# Case study: a helical minibinder against a YbaB/EbfC family protein

The target is a YbaB/EbfC DNA-binding family protein from *Tsukamurella*.

Target sequence: MLDQAVEVRELLARVQGTGTSARGDVRVTVGLGGRLTGVVIAGRAGELSGEALSAEIMTAASLAEKAAAREVHSIATEFYPDLDFWDQYTDPSTGEAAR

Starting binder sequence: MSSSSSSGLSLSEVLKKFAKSLLESLKKKLKGQPKAAEIVEKVLEMVTRDGKADFEKAIKKAKEAINELAEKIFELVEELIKAAA

Nothing here was tested at the bench: the structures, and every judgment about binding, are a model's predictions.

## S10L, E75Q, L76M and E79R

The mutant carrying S10L, E75Q, L76M and E79R ranks lower than the starting design, which remains the baseline. In that baseline, E75 and E79 on binder helix 4 both form salt bridges with target R9, while L76 sits among target A5, V8, R9 and Y80. S10, in the loop before helix 1, only grazes the target. The mutant's modelled pose is too uncertain to read new contacts from. One plausible factor is charge: E79R sets a positive side chain near the positive R9. With four changes made together, the blame cannot be assigned.

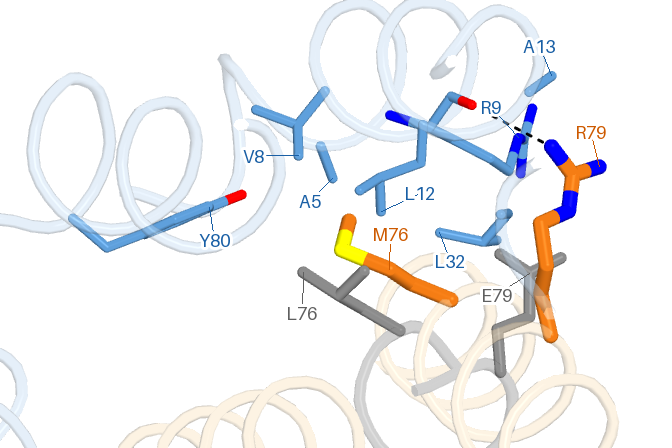
Close-up of L76M and E79R, with the old side chains gray, the new ones orange and target residues, including R9, L12 and Y80, in blue. Throughout, dashed lines are the polar contacts of just the one model drawn; a bond that most other predictions lack is treated as absent in the text.

## L11V, V14A, K57S and E79A

Combining L11V, V14A, K57S and E79A is expected to hurt, so the baseline stands. On helix 1, V11 keeps all of L11's neighbors: target G33, E65, A68 and A69. A14 still reaches V72 but loses A69, and A79 gives up the salt bridge to R9, leaving only a marginal contact. K57 faces no target residue before or after. The lost charge pair and the smaller side chain at 14 may both contribute, but the group does not separate them.

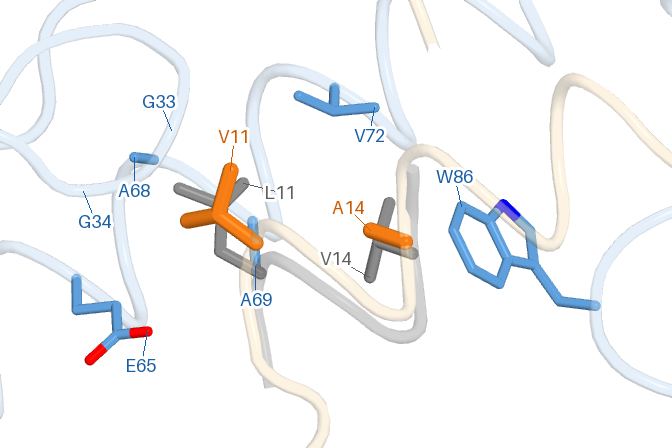
Close-up of L11V and V14A beside target E65, A68, A69 and V72.

## S4I

S4I, a single change in the flexible N-terminal stretch, leaves the ranking about level, and the baseline is kept. Neither the serine nor the isoleucine holds a lasting contact with the target, which fits the lack of a clear effect.

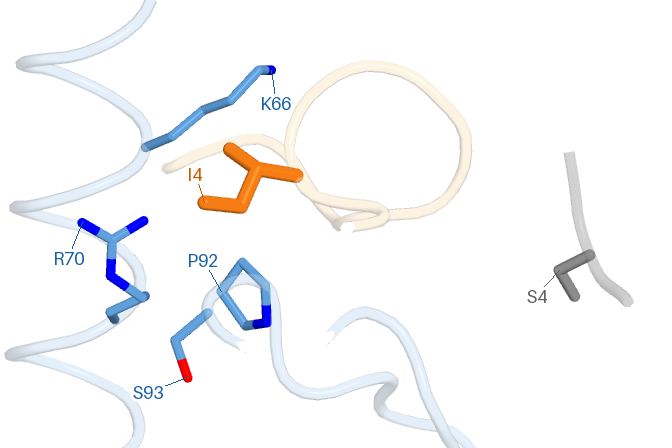
Close-up of S4I, with the old binder laid onto the new pose, near target K66, R70, P92 and S93.

## L69E

L69E, made alone, is favored by the calculation and becomes part of the baseline. Residue 69 lies on helix 4, where the original leucine touches target L2. The glutamate touches L2 as well, so the contact list does not explain the gain. What changes is the chemistry: a greasy side chain gives way to a charged one.

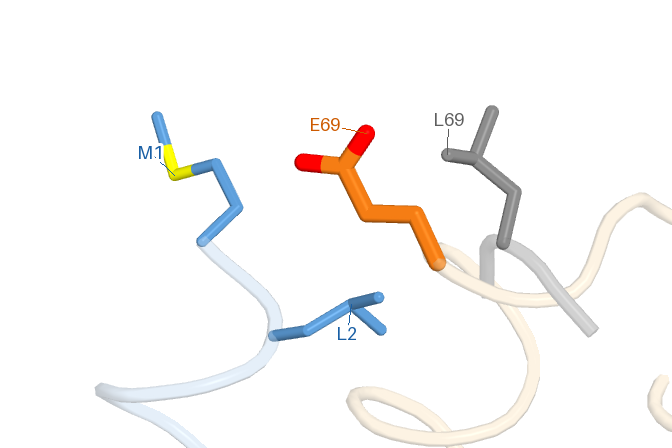
Close-up of L69E beside target M1 and L2.

## E69Y

E69Y, at the same position, is disfavored by the calculation, and E69 stays. Tyrosine also rests against target L2, so contact again fails to separate the variants. Across leucine, glutamate and tyrosine, the charged side chain is the one the model prefers, though the contacts do not say why.

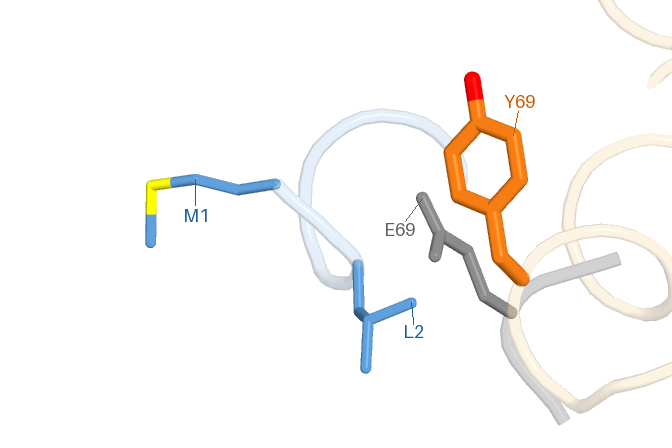
Close-up of E69Y beside target M1 and L2.

## L15N and K72Q

The paired changes L15N and K72Q rank higher than the baseline, and both are carried forward. On helix 1, L15 touches target L32 and V72; N15 instead makes a hydrogen bond to the backbone of L32. On helix 4, K72 lies against L2 and V6; Q72 keeps V6 and gains a hydrogen bond to R9. Replacing a positive lysine with a neutral, polar glutamine plausibly suits a site next to an arginine. How much each change contributes is unknown.

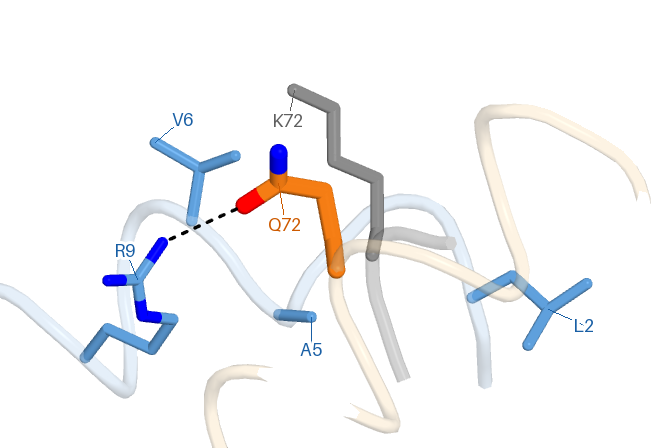
Close-up of K72Q beside target L2, A5, V6 and R9.

## S21A, E24D, E75D and E79D

With S21A, E24D, E75D and E79D together, the mutant ranks level with the baseline, which is retained. A21 keeps S21's contacts with target L83 and F85, and position 24 points away from the target in either form. D75 and D79 both preserve salt bridges with R9. Keeping the negative charge probably matters more here than the side chain's length, since aspartate is simply a shorter acid. A few contacts shift elsewhere, including the loss of Q72's hydrogen bond to R9, without a clear net effect.

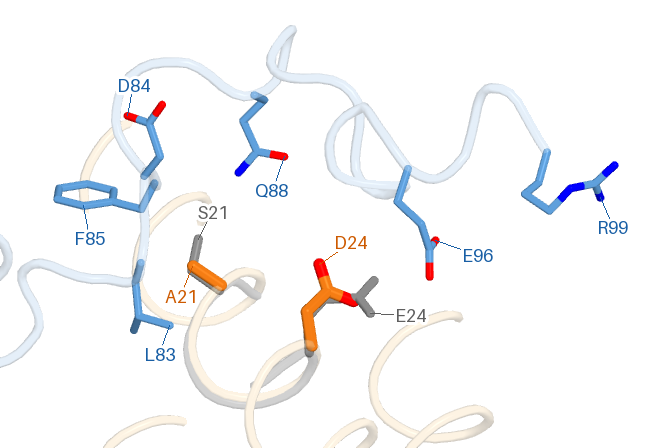
Close-up of S21A and E24D, with target L83, F85 and R99 among the residues shown.

## V14F, S21N, Q72E and E75G

The mutant with V14F, S21N, Q72E and E75G ranks far lower, and none of its changes is kept. V14 touches target V72 and H73; F14 loses V72 and turns to H73, W86 and Y89. N21 holds the same neighbors as S21. E72 keeps V6 but not the hydrogen bond to R9, and G75, having no side chain, cannot form E75's salt bridge with R9. That lost charge pair is a likely contributor, but the group hides each change's share.

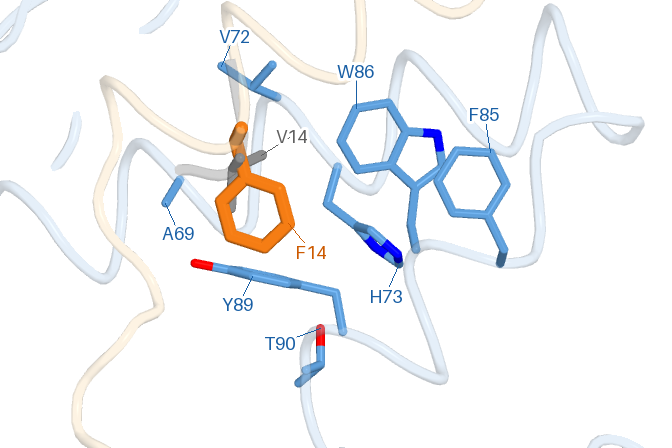
Close-up of V14F beside target V72, H73, W86 and Y89.

## V14W

V14W, tested alone, is inferior by the score, and V14 remains. Tryptophan gives up V72 and lies against target A69, H73 and F85. It gains aromatic neighbors, yet the prediction still worsens, so more contact is not enough here. Its bulk may fit poorly in a place that valine fills.

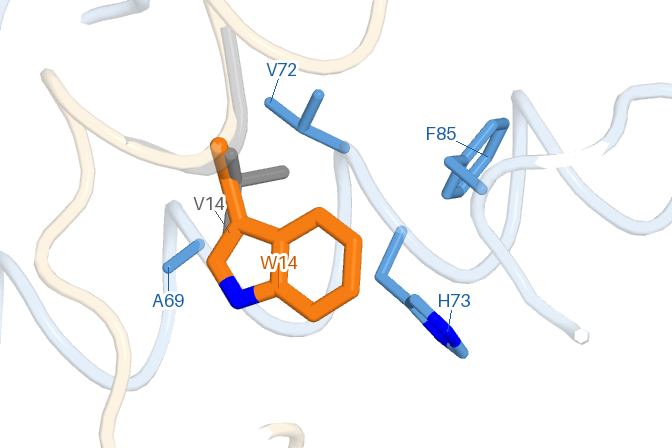
Close-up of V14W beside target A69, V72, H73 and F85.

## V14R and A83N

Together, V14R and A83N are expected to hurt badly, and the baseline is unchanged. R14 loses V14's contacts with target V72 and H73 and has only passing contact with A69 and Y89. On helix 4, N83 still touches L32, as A83 does. Swapping a small nonpolar side chain for a long charged one plausibly costs packing at position 14, although A83N cannot be cleared.

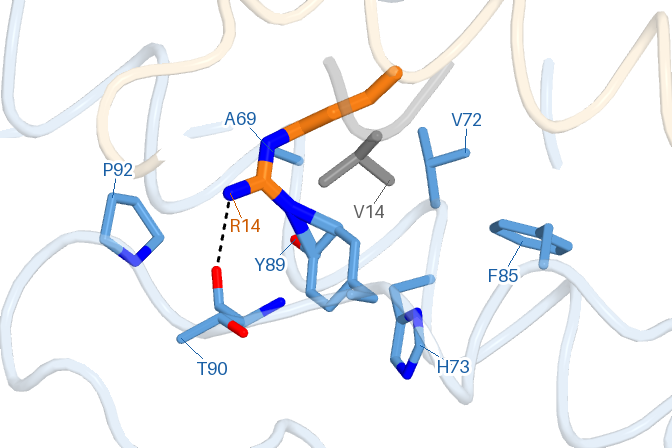
Close-up of V14R, with target A69, V72, H73 and Y89 among the residues shown.

## E79M

E79M, on its own, ranks about the same as the baseline, so E79 stays for now. The glutamate touches target R9 and forms a salt bridge with it. Methionine drops that charge pair but reaches R9, L12, A13 and L32. The broader nonpolar contact may roughly offset the lost salt bridge.

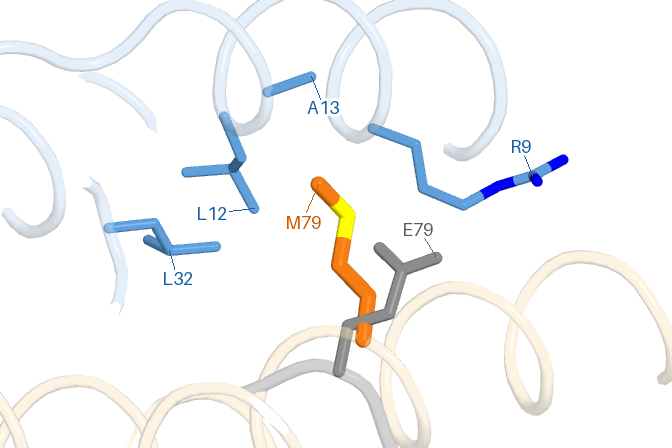
Close-up of E79M beside target R9, L12, A13 and L32.

## E24K

E24K makes no clear difference to the ranking, and the baseline keeps E24. The change reverses a charge on helix 1, but neither side chain has a stable target contact, which is consistent with the flat result.

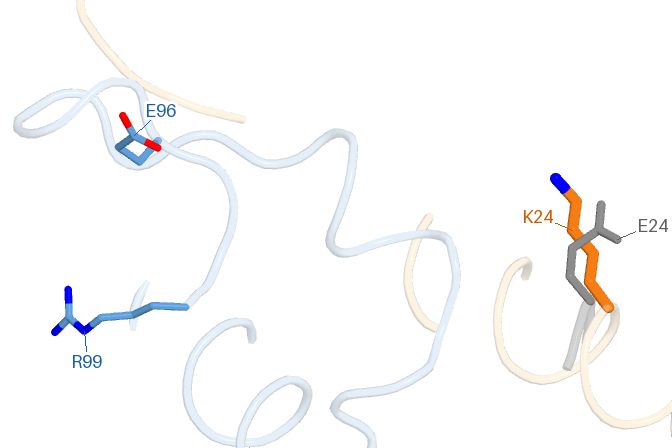
Close-up of E24K near target E96 and R99.

## S4I, S10T, M46A and E79M

The mutant combining S4I, S10T, M46A and E79M is superior by the score, and all four changes enter the baseline. M79 again spans target R9, L12, A13 and L32 in place of the salt bridge. T10 grazes A69 much as S10 does, while positions 4 and 46 stay clear of the target. S4I and E79M each ranked level when made alone, in S4I's case on the starting design. The gain may therefore come from S10T, M46A or the combination; the contacts do not settle it.

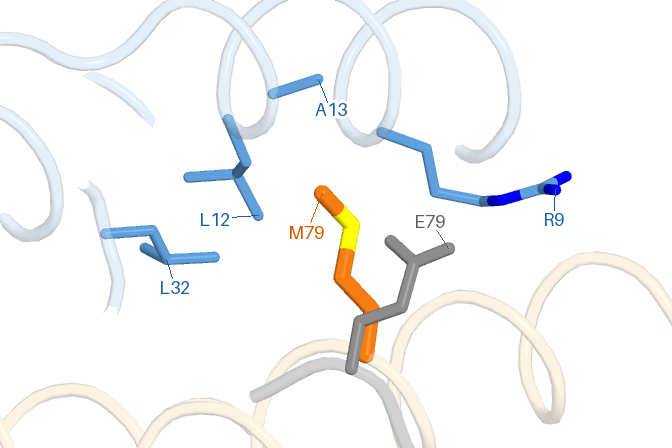
Close-up of E79M as part of the four-change mutant, beside target R9, L12, A13 and L32.

## K16R and I73V

K16R with I73V gives a mutant that ranks level with the baseline, and neither change is adopted. Position 16 has no lasting target contact and stays positively charged. On helix 4, V73 still touches target M1, as I73 does. Both swaps are chemically conservative, in keeping with the small effect.

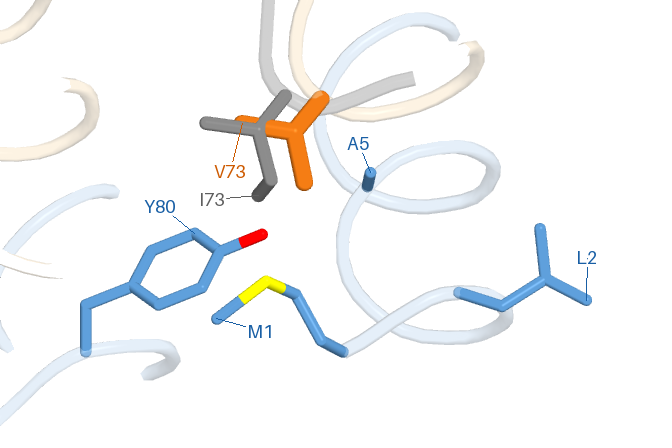
Close-up of I73V beside target M1, L2, A5 and Y80.

## V14E and K17M

V14E with K17M also leaves the prediction about where it was, so V14 and K17 are kept. V14 touches target V72 and Y89; E14 touches A69, V72 and H73 and adds a hydrogen bond to H73. M17 retains K17's contact with F85 and adds Q88. The new polar contact may compensate for placing a charge at position 14, though K17M could also be offsetting a cost.

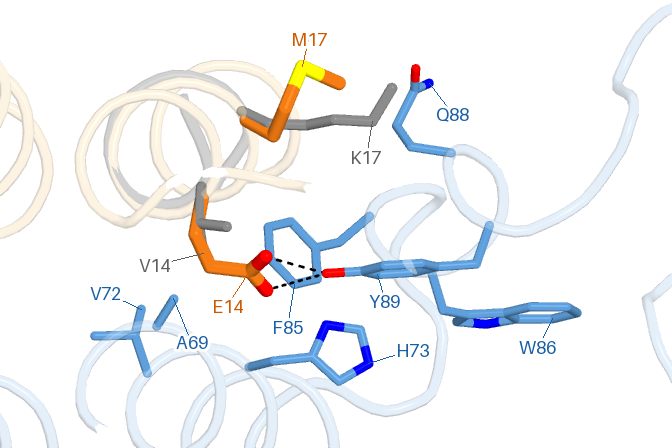
Close-up of V14E and K17M, with target V72, H73, F85 and Q88 among the residues shown.

## I73V and L76I

I73V with L76I is disfavored by the calculation, and the baseline holds. This time V73 loses target M1. I76 keeps A5, V8 and R9 but no longer reaches Y80, a loss that may contribute. I73V ranked level alongside K16R, which casts some suspicion on L76I without isolating it.

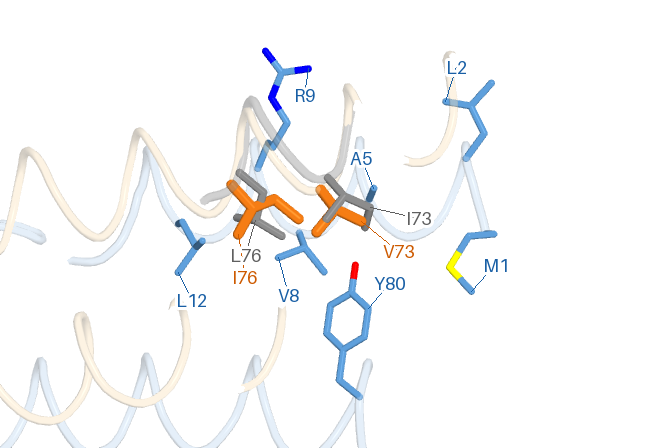
Close-up of L76I and I73V, with target M1, A5, V8 and Y80 among the residues shown.

## The final design

The best design is the baseline that gained S4I, S10T, M46A and E79M, on top of L69E, L15N and K72Q. It ranks far higher than the starting design, and its modelled interface is confident.

Final binder sequence: MSSISSSGLTLSEVNKKFAKSLLESLKKKLKGQPKAAEIVEKVLEAVTRDGKADFEKAIKKAKEAINEEAEQIFELVEMLIKAAA

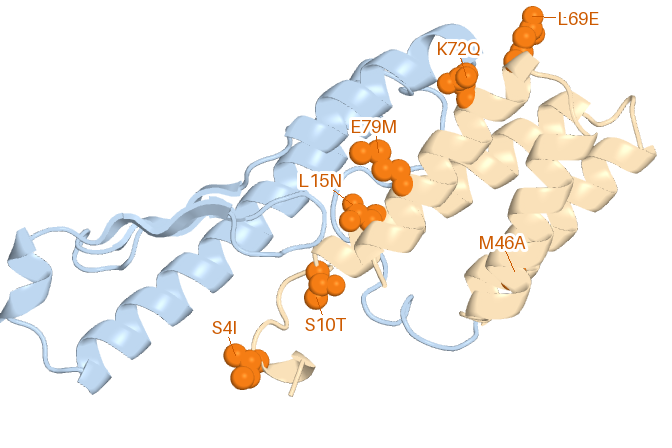
The whole final complex, with the target pale blue, the binder pale orange and the side chains that differ from the start shown as orange spheres.

## What this target wants from a binder

The predictions favor two helices, 1 and 4, that present a mostly nonpolar face with selected polar contacts. On helix 1, L11, F18 and L22 supply greasy contacts, F18 reaching target V8, A76, Y80, L83 and F85. F18 and L22 were never varied, so their importance is inferred from contacts alone.

Position 14 favors a compact nonpolar side chain. Tryptophan is disfavored on its own; alanine, phenylalanine and arginine appear only in groups that rank lower. Glutamate is tolerated alongside K17M. Nearby, N15 offers a hydrogen bond to the backbone of L32, in a pair of changes that ranks higher.

On helix 4, L76 fits a nonpolar pocket lined by A5, V8, R9 and Y80; methionine and isoleucine there occur only in lower-ranking groups. Around target R9, negative or neutral partners look safest. E75 is best left acidic, Q72 is favored as part of a pair, and position 79 accepts either an acid or a methionine. Arginine at 79 is a poor bet, though it was never tested alone. At 69, beside L2, glutamate is preferred to leucine and tyrosine.

Avoid, then, bulky aromatics at 14, added positive charge near R9, and the assumption that more contacts mean a better prediction.